The target is a DUF86 domain-containing protein. The site studied here is a stretch of helices and connecting loops in the latter half of its chain, with both hydrophobic and charged side chains. The binder is a helical minibinder of 68 residues.

Target sequence: MSKRDWRLFLIDMLESIEKIESYISGVSRDGFLKDEKTKDAVVRNLEIIGEAANQIPEENRKRYNDVPWTQIVGLRNRLIHGYFVVDYEIVWNVISGELSDLKIRIKKILEREGL

Starting binder sequence: SPEATRARIRRLRRMIDELQQILDRLEAGGDGPEAQEAIDHTLSLIGILIVALRAAEEELAEEEAAEQ

This is the structural model for those sequences.
Amino acid sequence: MSKRDWRLFLIDMLESIEKIESYISGVSRDGFLKDEKTKDAVVRNLEIIGEAANQIPEENRKRYNDVPWTQIVGLRNRLIHGYFVVDYEIVWNVISGELSDLKIRIKKILEREGL
Amino acid sequence: SPEATRARIRRLRRMIDELQQILDRLEAGGDGPEAQEAIDHTLSLIGILIVALRAAEEELAEEEAAEQ
């Protein structure tokens, strides 16, 4: 019994998704693009989602392959100074409208796993 | 409605296509640690959109079945 309870990483993912949703609640696209503190907070929480996903064991991820775990794990990488070609307009389009379905899938996994 | 769900599916596919083009350019460029981090970030945005796309496709199938 040396494994950590991997379900805690799913909870970490949910909490970070909810933080992003909270940070941008009532925020316009142009407001987001001008707000360095909100951009930093969003990026930090995207990284937390990816790191939490990375810590879920492969056997558990395989059972839920309708989530693209390999891609989501990439969120743990930081935006680096000028090298990241995806601009914050695209980040905005993703986070403002498309996170809820990932949240729903994570919640369904938790239900199936007894939480 | 099915029409609204189809519009959302088209929008999600366009966003994925845009990110795929960015990914292709990143993969054609250099391969230092900064480029790899940008590749991984782009992949993860695509992953979020794939989850959304799959959910929208399921919703459309349910809506179309309910119209039968």

Every structure and outcome described here comes from computation, and none from measurement. Each variant is compared with the parent sequence, the best design up to that point.

## Variant 1: M15K

In the binder's first helix, M15 rests against target N93 and E98. What happens when it takes on a positive charge?

Prediction: The modelled interaction is essentially unchanged, and the parent sequence stays. K15 forms a salt bridge with E98 and a hydrogen bond to the backbone of N93. These may only offset the lost methionine packing and the cost of shedding water.

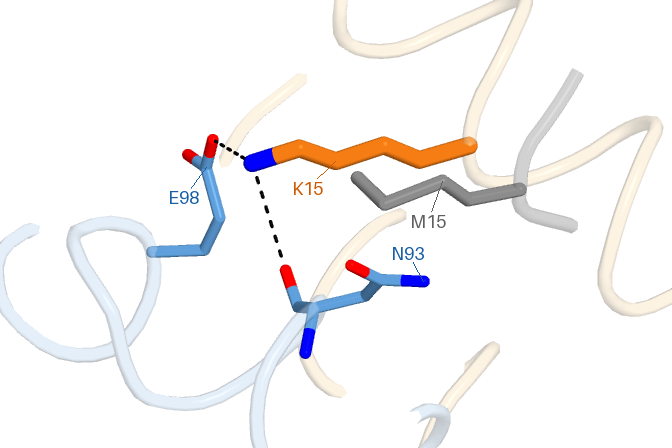
M15K beside target N93 and E98, with the old side chain in gray, the new one in orange and target residues in blue. Throughout, dashed lines are the polar contacts of just the one model drawn; the text counts only contacts that most of the models share.

## Variant 2: E37Q

Binder E37, in the second helix, lies against target N77 and I80. Does its charge matter?

Prediction: The calculation has no real preference, so E37 stays. Q37 keeps the contact with N77 but not I80. The glutamate has no salt bridge to lose, which may explain the indifference.

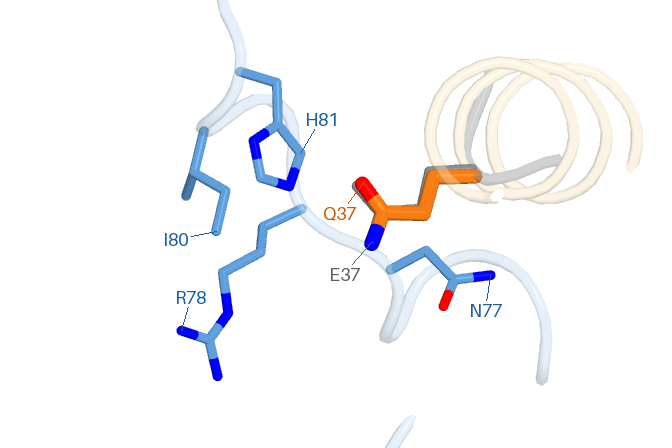
E37Q with target N77, R78, I80 and H81.

## Variant 3: L12E and I50P

Binder L12, in the first helix, touches target E98, while I50, in the second, meets P68. How does the design take an acid and a proline here?

Prediction: The pair is disfavored by the calculation and dropped. No reliable complex emerges. E12 could repel E98, and proline tends to disrupt a helix, so either substitution might be responsible.

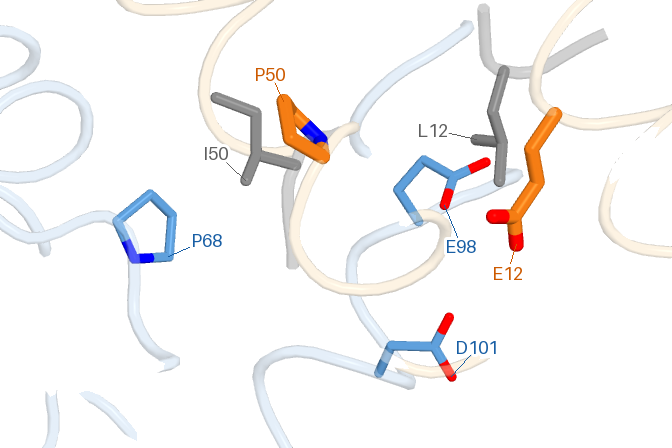
L12E and I50P with target P68, E98 and D101.

## Variant 4: L45D

L45, midway along the binder's second helix, sits against target V94. Can aspartate stand in for it?

Prediction: L45D is expected to reduce affinity, and leucine stays. The binder can no longer be placed with confidence. A charge facing valine would probably lose its water without gaining a partner.

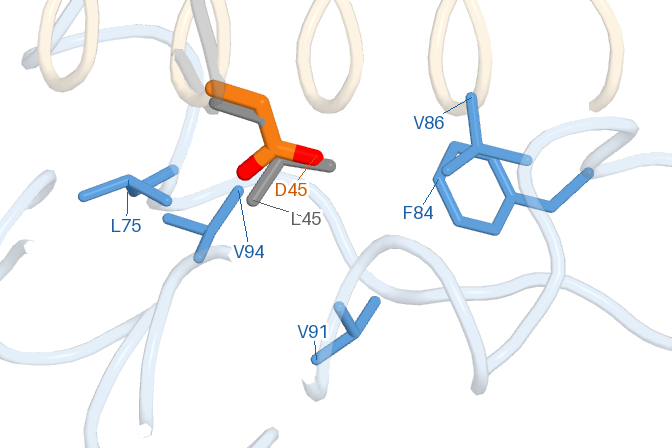
L45D laid onto the parent's pose, with target L75, F84 and V94.

## Variant 5: A55S

Toward the end of the second helix, binder A55 touches target D101. What does adding a hydroxyl do?

Prediction: The variant ranks about level with the parent sequence and is not kept. S55 still touches D101 and adds hydrogen bonds to D101 and R105. Such bonds may be worth little more than the bonds to water they replace.

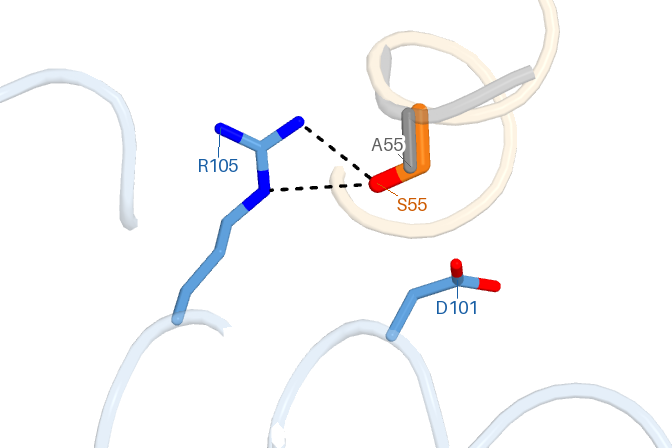
A55S with target D101 and R105.

## Variant 6: G47I

G47, in the binder's second helix, only grazes target P68 and Q71. What follows from giving it a branched hydrophobic side chain?

Prediction: The modelled interaction gets weaker, so glycine remains. The variant has no dependable binding pose. The helix probably passes so close to the target that a bulky side chain has nowhere to go.

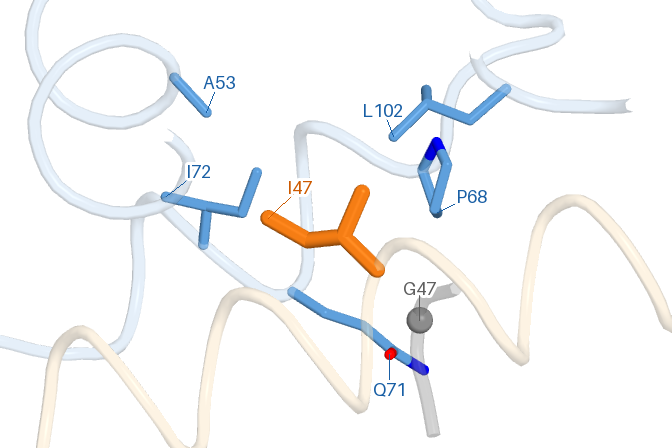
G47I with target P68, Q71, I72 and L102.

## Variant 7: V51G and R54W

In the second helix, binder V51 nestles among target P68, D101, L102 and R105, and R54 hydrogen bonds to the backbone of D66. What if the first shrinks and the second turns aromatic?

Prediction: This variant ranks lower and is set aside, with its placement on the target uncertain. Glycine could leave a cavity, and tryptophan may be unable to reproduce arginine's hydrogen bond. Their effects cannot be separated.

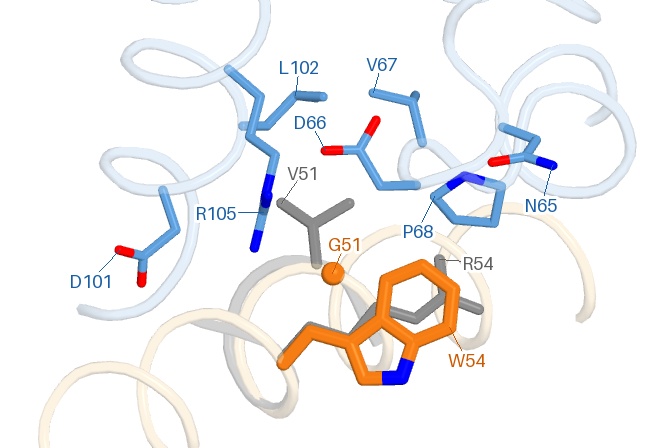
V51G and R54W laid onto the parent's pose, with target D66, P68, D101, L102 and R105.

## Variant 8: L19V

Binder L19, in the first helix, contacts target I90. Does a shorter hydrophobic side chain change anything?

Prediction: The computed effect is negligible, and L19 is retained. Valine still reaches I90, which suggests that this contact does not need leucine's full length.

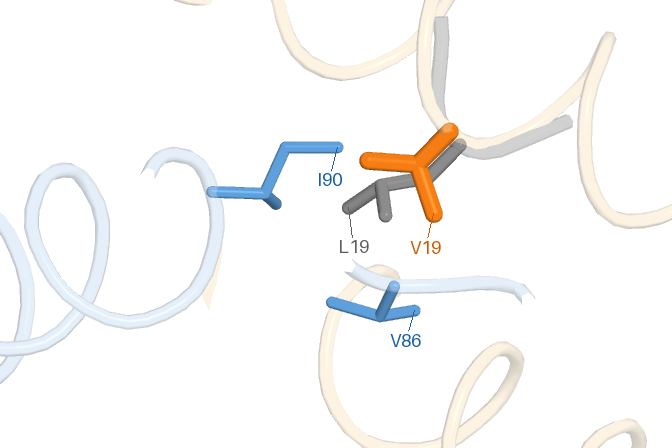
L19V with target V86 and I90.

## Variant 9: L12Y and L45M

Binder L12 lies against target E98, and L45 against V94. How do an aromatic ring and a flexible methionine compare with these leucines?

Prediction: The predicted effect is negative, and both leucines stay. The model finds no convincing arrangement of the two chains. Tyrosine may be too bulky, or methionine may fit the hydrophobic surface less snugly, but the pair does not reveal which.

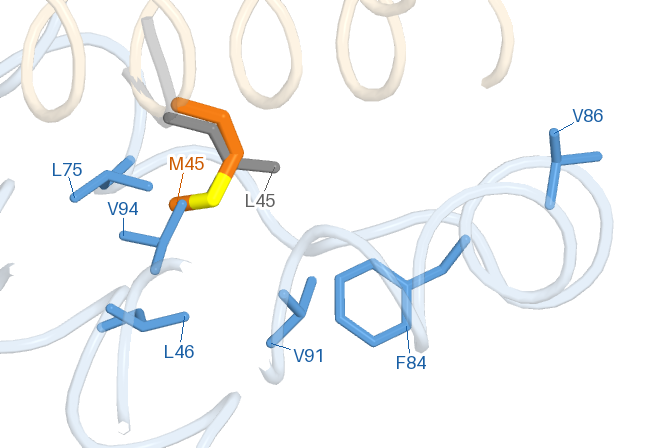
L45M with target L75, F84, V91 and V94.

## Variant 10: E37Y and A52R

Both positions are in the binder's second helix, with E37 against target N77 and I80 and A52 against E98 and D101. What do larger side chains bring?

Prediction: Together they are expected to reduce affinity, and neither is kept. The docking becomes unreliable. Arginine suits the nearby acids in charge but may not fit a space occupied by alanine, and the tyrosine could also be at fault.

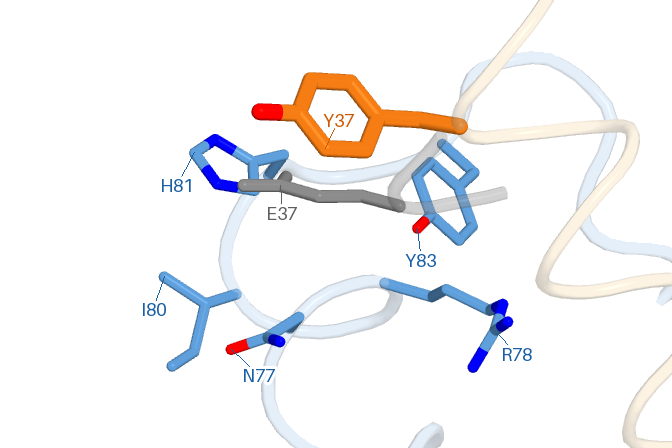
E37Y with target N77, R78, I80 and Y83.

## Variant 11: I22R and L43D

Binder I22, in the first helix, touches target V85, and L43, in the second, touches Q71. What happens when both hydrophobic residues become charged?

Prediction: The modelled interaction gets much stronger, and this variant becomes the parent sequence. R22 lies against I90, while D43 keeps the contact with Q71 and adds hydrogen bonds to it. Binder S44 loses its hydrogen bond to the backbone of target L75.

Aspartate plausibly suits a glutamine amide better than leucine does, and arginine brings positive charge near target D87. Neither substitution can be credited alone.

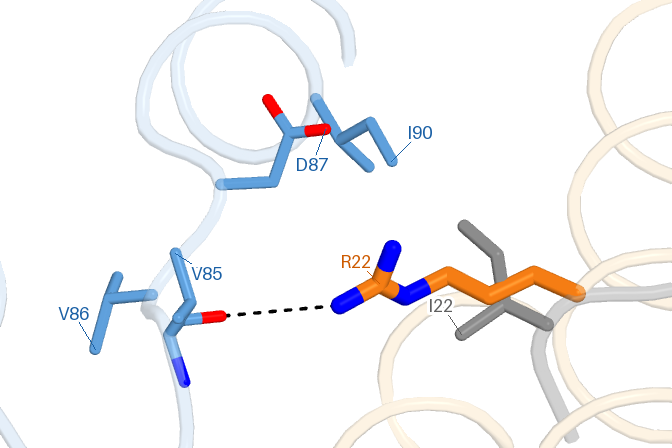
I22R with target V85, V86, D87 and I90.

## Variant 12: I46D

Binder I46, a helical turn beyond D43, makes only glancing contact with target Q71. What does another aspartate do here?

Prediction: I46D ranks far lower and is discarded. D46 is just as distant a partner for Q71, and binder S44 even gains hydrogen bonds to the backbones of target Q71 and L75. The contacts do not explain the drop. Repulsion from D43 or a less stable helix is possible.

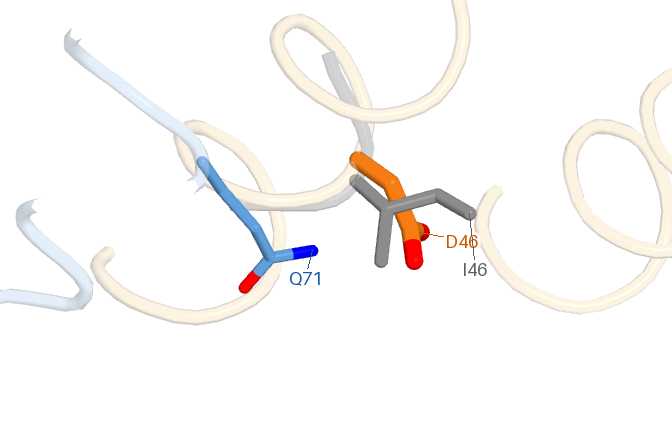
I46D with target Q71.

## Variant 13: E37Q

In the current parent sequence, binder E37 touches target N77. Does removing its charge have a different effect in this setting?

Prediction: Again the ranking hardly moves, and E37 stays. Q37 only brushes R78 and I80, while binder E34 and A38 lose contact with target F84. These contacts along the target's loop seem to contribute little.

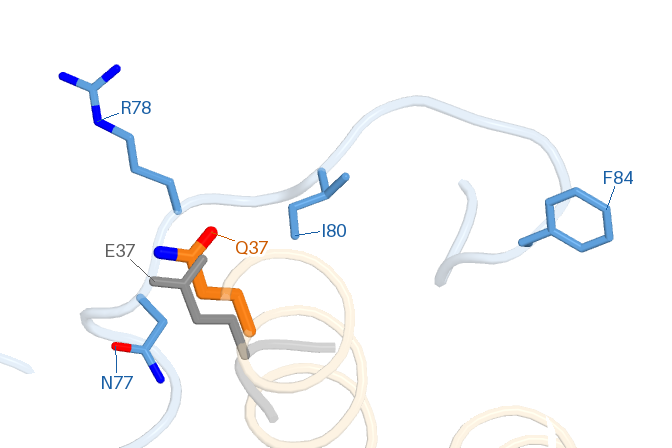
E37Q with target N77, R78, I80 and F84.

## Variant 14: R8N

Early in the first helix, binder R8 forms salt bridges with target E98 and D101. How does a short, neutral amide fare?

Prediction: R8N is disfavored by the calculation, so arginine is retained. N8 makes no lasting contact with the target. Binder S44 gains hydrogen bonds to the backbones of Q71 and L75, and I48 gains contact with E98, but these apparently cannot make up for the lost salt bridges.

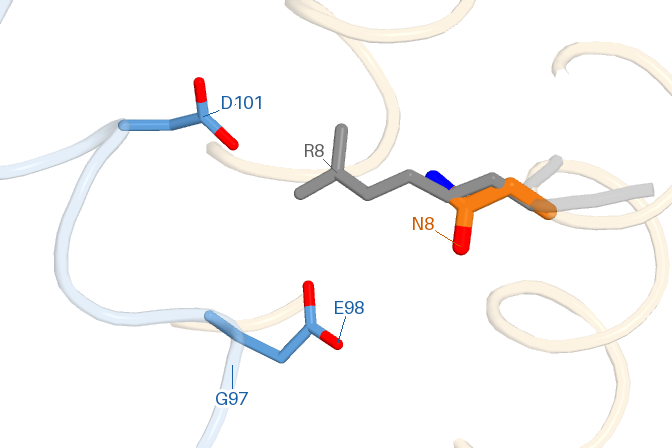
R8N with target G97, E98 and D101.

## Variant 15: G47K

Binder G47 now sits lightly against target P68, Q71 and I72. How does a long, flexible lysine behave in its place?

Prediction: The predicted effect is strongly negative, and the parent sequence stands. No trustworthy pose is found. Lysine and isoleucine differ greatly in chemistry, so lack of room is the likeliest shared cause.

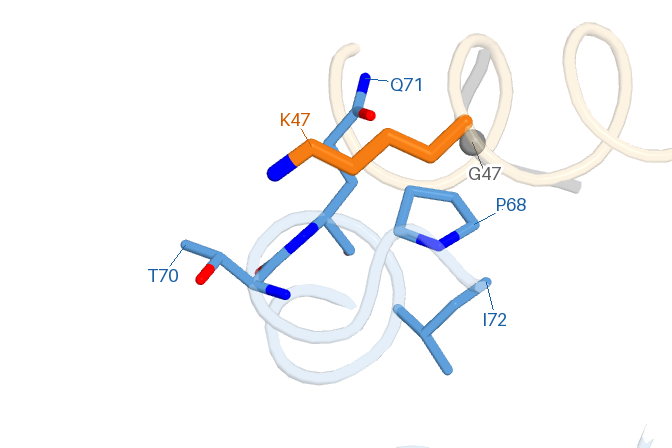
G47K laid onto the parent's pose, with target P68, T70, Q71 and I72.

## Variant 16: G47Y and A52E

Binder G47 skims target P68, Q71 and I72, and A52 touches D101. What comes of a ring at the first position and an acid at the second?

Prediction: The pair is expected to reduce affinity sharply and is dropped. The model cannot settle on a bound arrangement. Tyrosine probably crowds the interface like the other replacements for G47, and E52 could also repel D101.

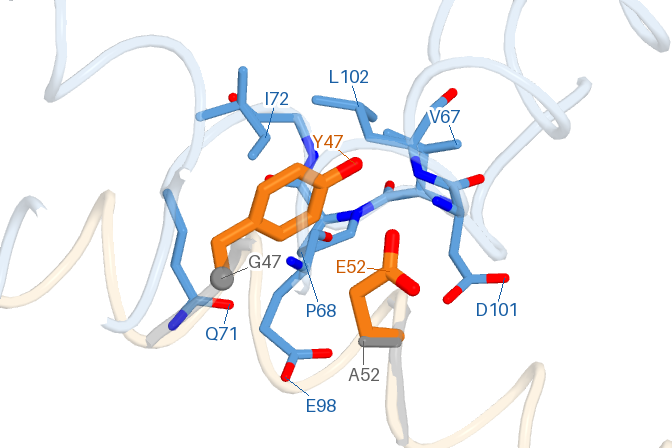
G47Y and A52E laid onto the parent's pose, with target P68, Q71, I72, E98 and D101.

## Variant 17: R8M and E34I

Binder R8 pairs with target E98 and D101, while E34, early in the second helix, touches F84. What if both become hydrophobic?

Prediction: The calculation strongly disfavors this variant, and it is not carried forward. Its position on the target is uncertain. Methionine cannot form salt bridges, which fits the result for R8N, though E34I may add to the loss.

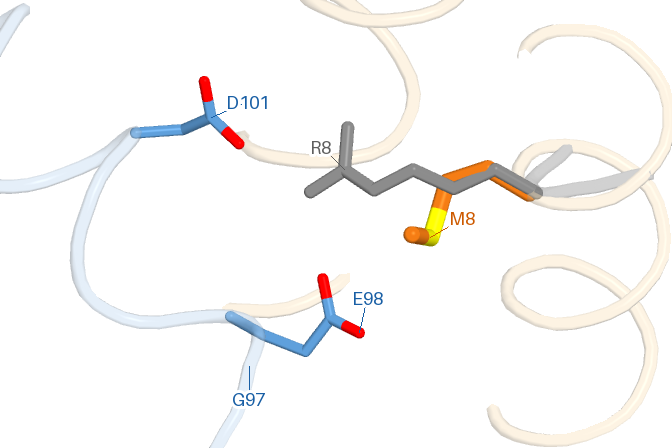
R8M laid onto the parent's pose, with target G97, E98 and D101.

## Variant 18: S44G

Binder S44, in the middle of the second helix, presses against target G74 and L75. What is the effect of removing its side chain?

Prediction: S44G is expected to enhance affinity greatly, and it joins the parent sequence. The backbone of G44 hydrogen bonds to the backbone of target Q71, a link the starting design also had. Binder D40 gains contact with G74, while E58 loses its salt bridge with target R105.

Glycine usually destabilizes a helix, but here it probably lets the two backbones fit more closely. Only this substitution differs from the previous parent, so the predicted gain belongs to it.

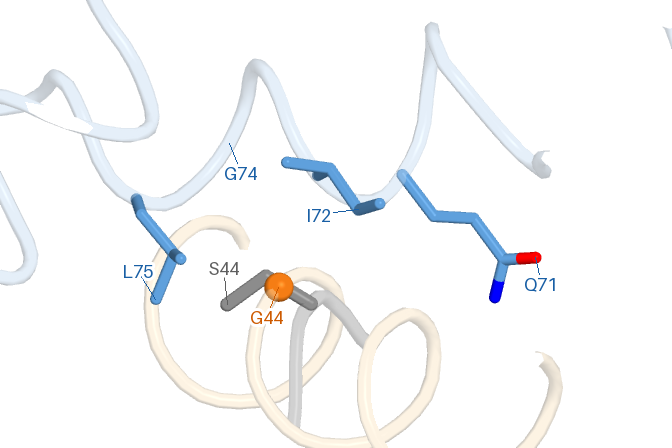
S44G with target Q71, I72, G74 and L75.

## Variant 19: D43N and A52M

Binder D43 touches and hydrogen bonds to target Q71, and A52 rests on D101. How do a neutral amide and a longer hydrophobic side chain compare?

Prediction: The modelled interaction gets much weaker, and both substitutions are rejected. N43 scarcely reaches Q71, while M52 contacts V94, E98 and L99. Binder R22 trades a salt bridge with target D87 for a hydrogen bond to the backbone of V85. Binder L12 loses contact with E98, and I48 with L99.

Methionine may wedge the helices out of position, or the lost bond to Q71 may be the main cost.

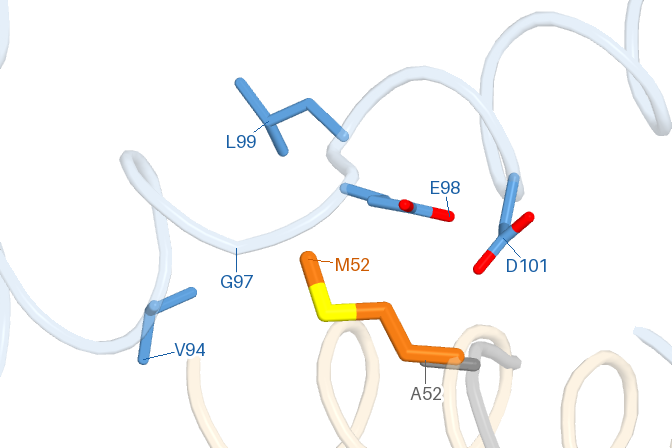
A52M with target V94, E98, L99 and D101.

## What this target wants from a binder

The best design is variant 18, which carries I22R, L43D and S44G. It ranks far above the starting design, and its interface is predicted with confidence.

Final binder sequence: SPEATRARIRRLRRMIDELQQRLDRLEAGGDGPEAQEAIDHTDGLIGILIVALRAAEEELAEEEAAEQ

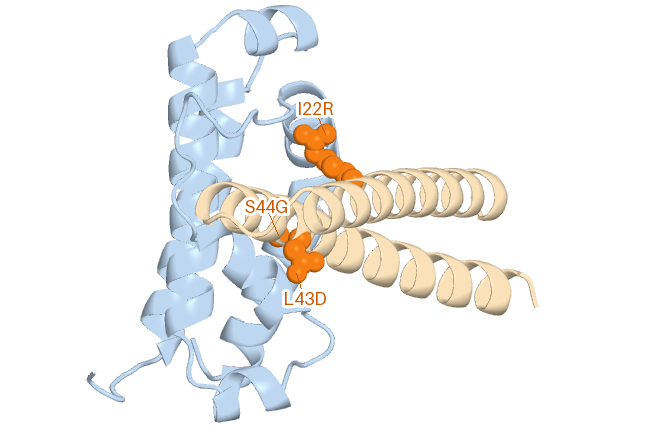
The final complex, with the target in pale blue, the binder in pale orange and the side chains that differ from the start as orange spheres.

Above all, the predictions favor a second helix that can lie close to the target. Glycine is preferred at binder positions 44 and 47, facing the stretch from target P68 to L75. Alanine at 52, beside D101, also looks prudent, although its larger replacements all came with another substitution.

Hydrophobic side chains flank this close approach. Binder L45, I48 and L49 cover target L75, V94 and L99, while I50 and V51 meet P68, with V51 also reaching L102. The evidence for staying nonpolar is most direct at L45. Binder I46 is worth keeping too, despite its slight contact with the target.

Around that center, the predictions favor matched polar partners. Binder R8 pairs with target E98 and D101, and the final model adds a salt bridge from R11 to E98. R22 pairs with target D87 and D43 hydrogen bonds to Q71, though these two are supported only as a pair. Binder D40 and R54 hydrogen bond to target N77 and the backbone of D66. Positions 15, 19, 37 and 55 tolerate the substitutions tried there singly, with no predicted gain.

The calculations argue against bulk at binder position 47, aspartate at 45 or 46, and loss of the arginine at 8. An extra hydrogen bond or salt bridge is not enough in itself to raise predicted affinity, and a close fit along the second helix appears to matter more.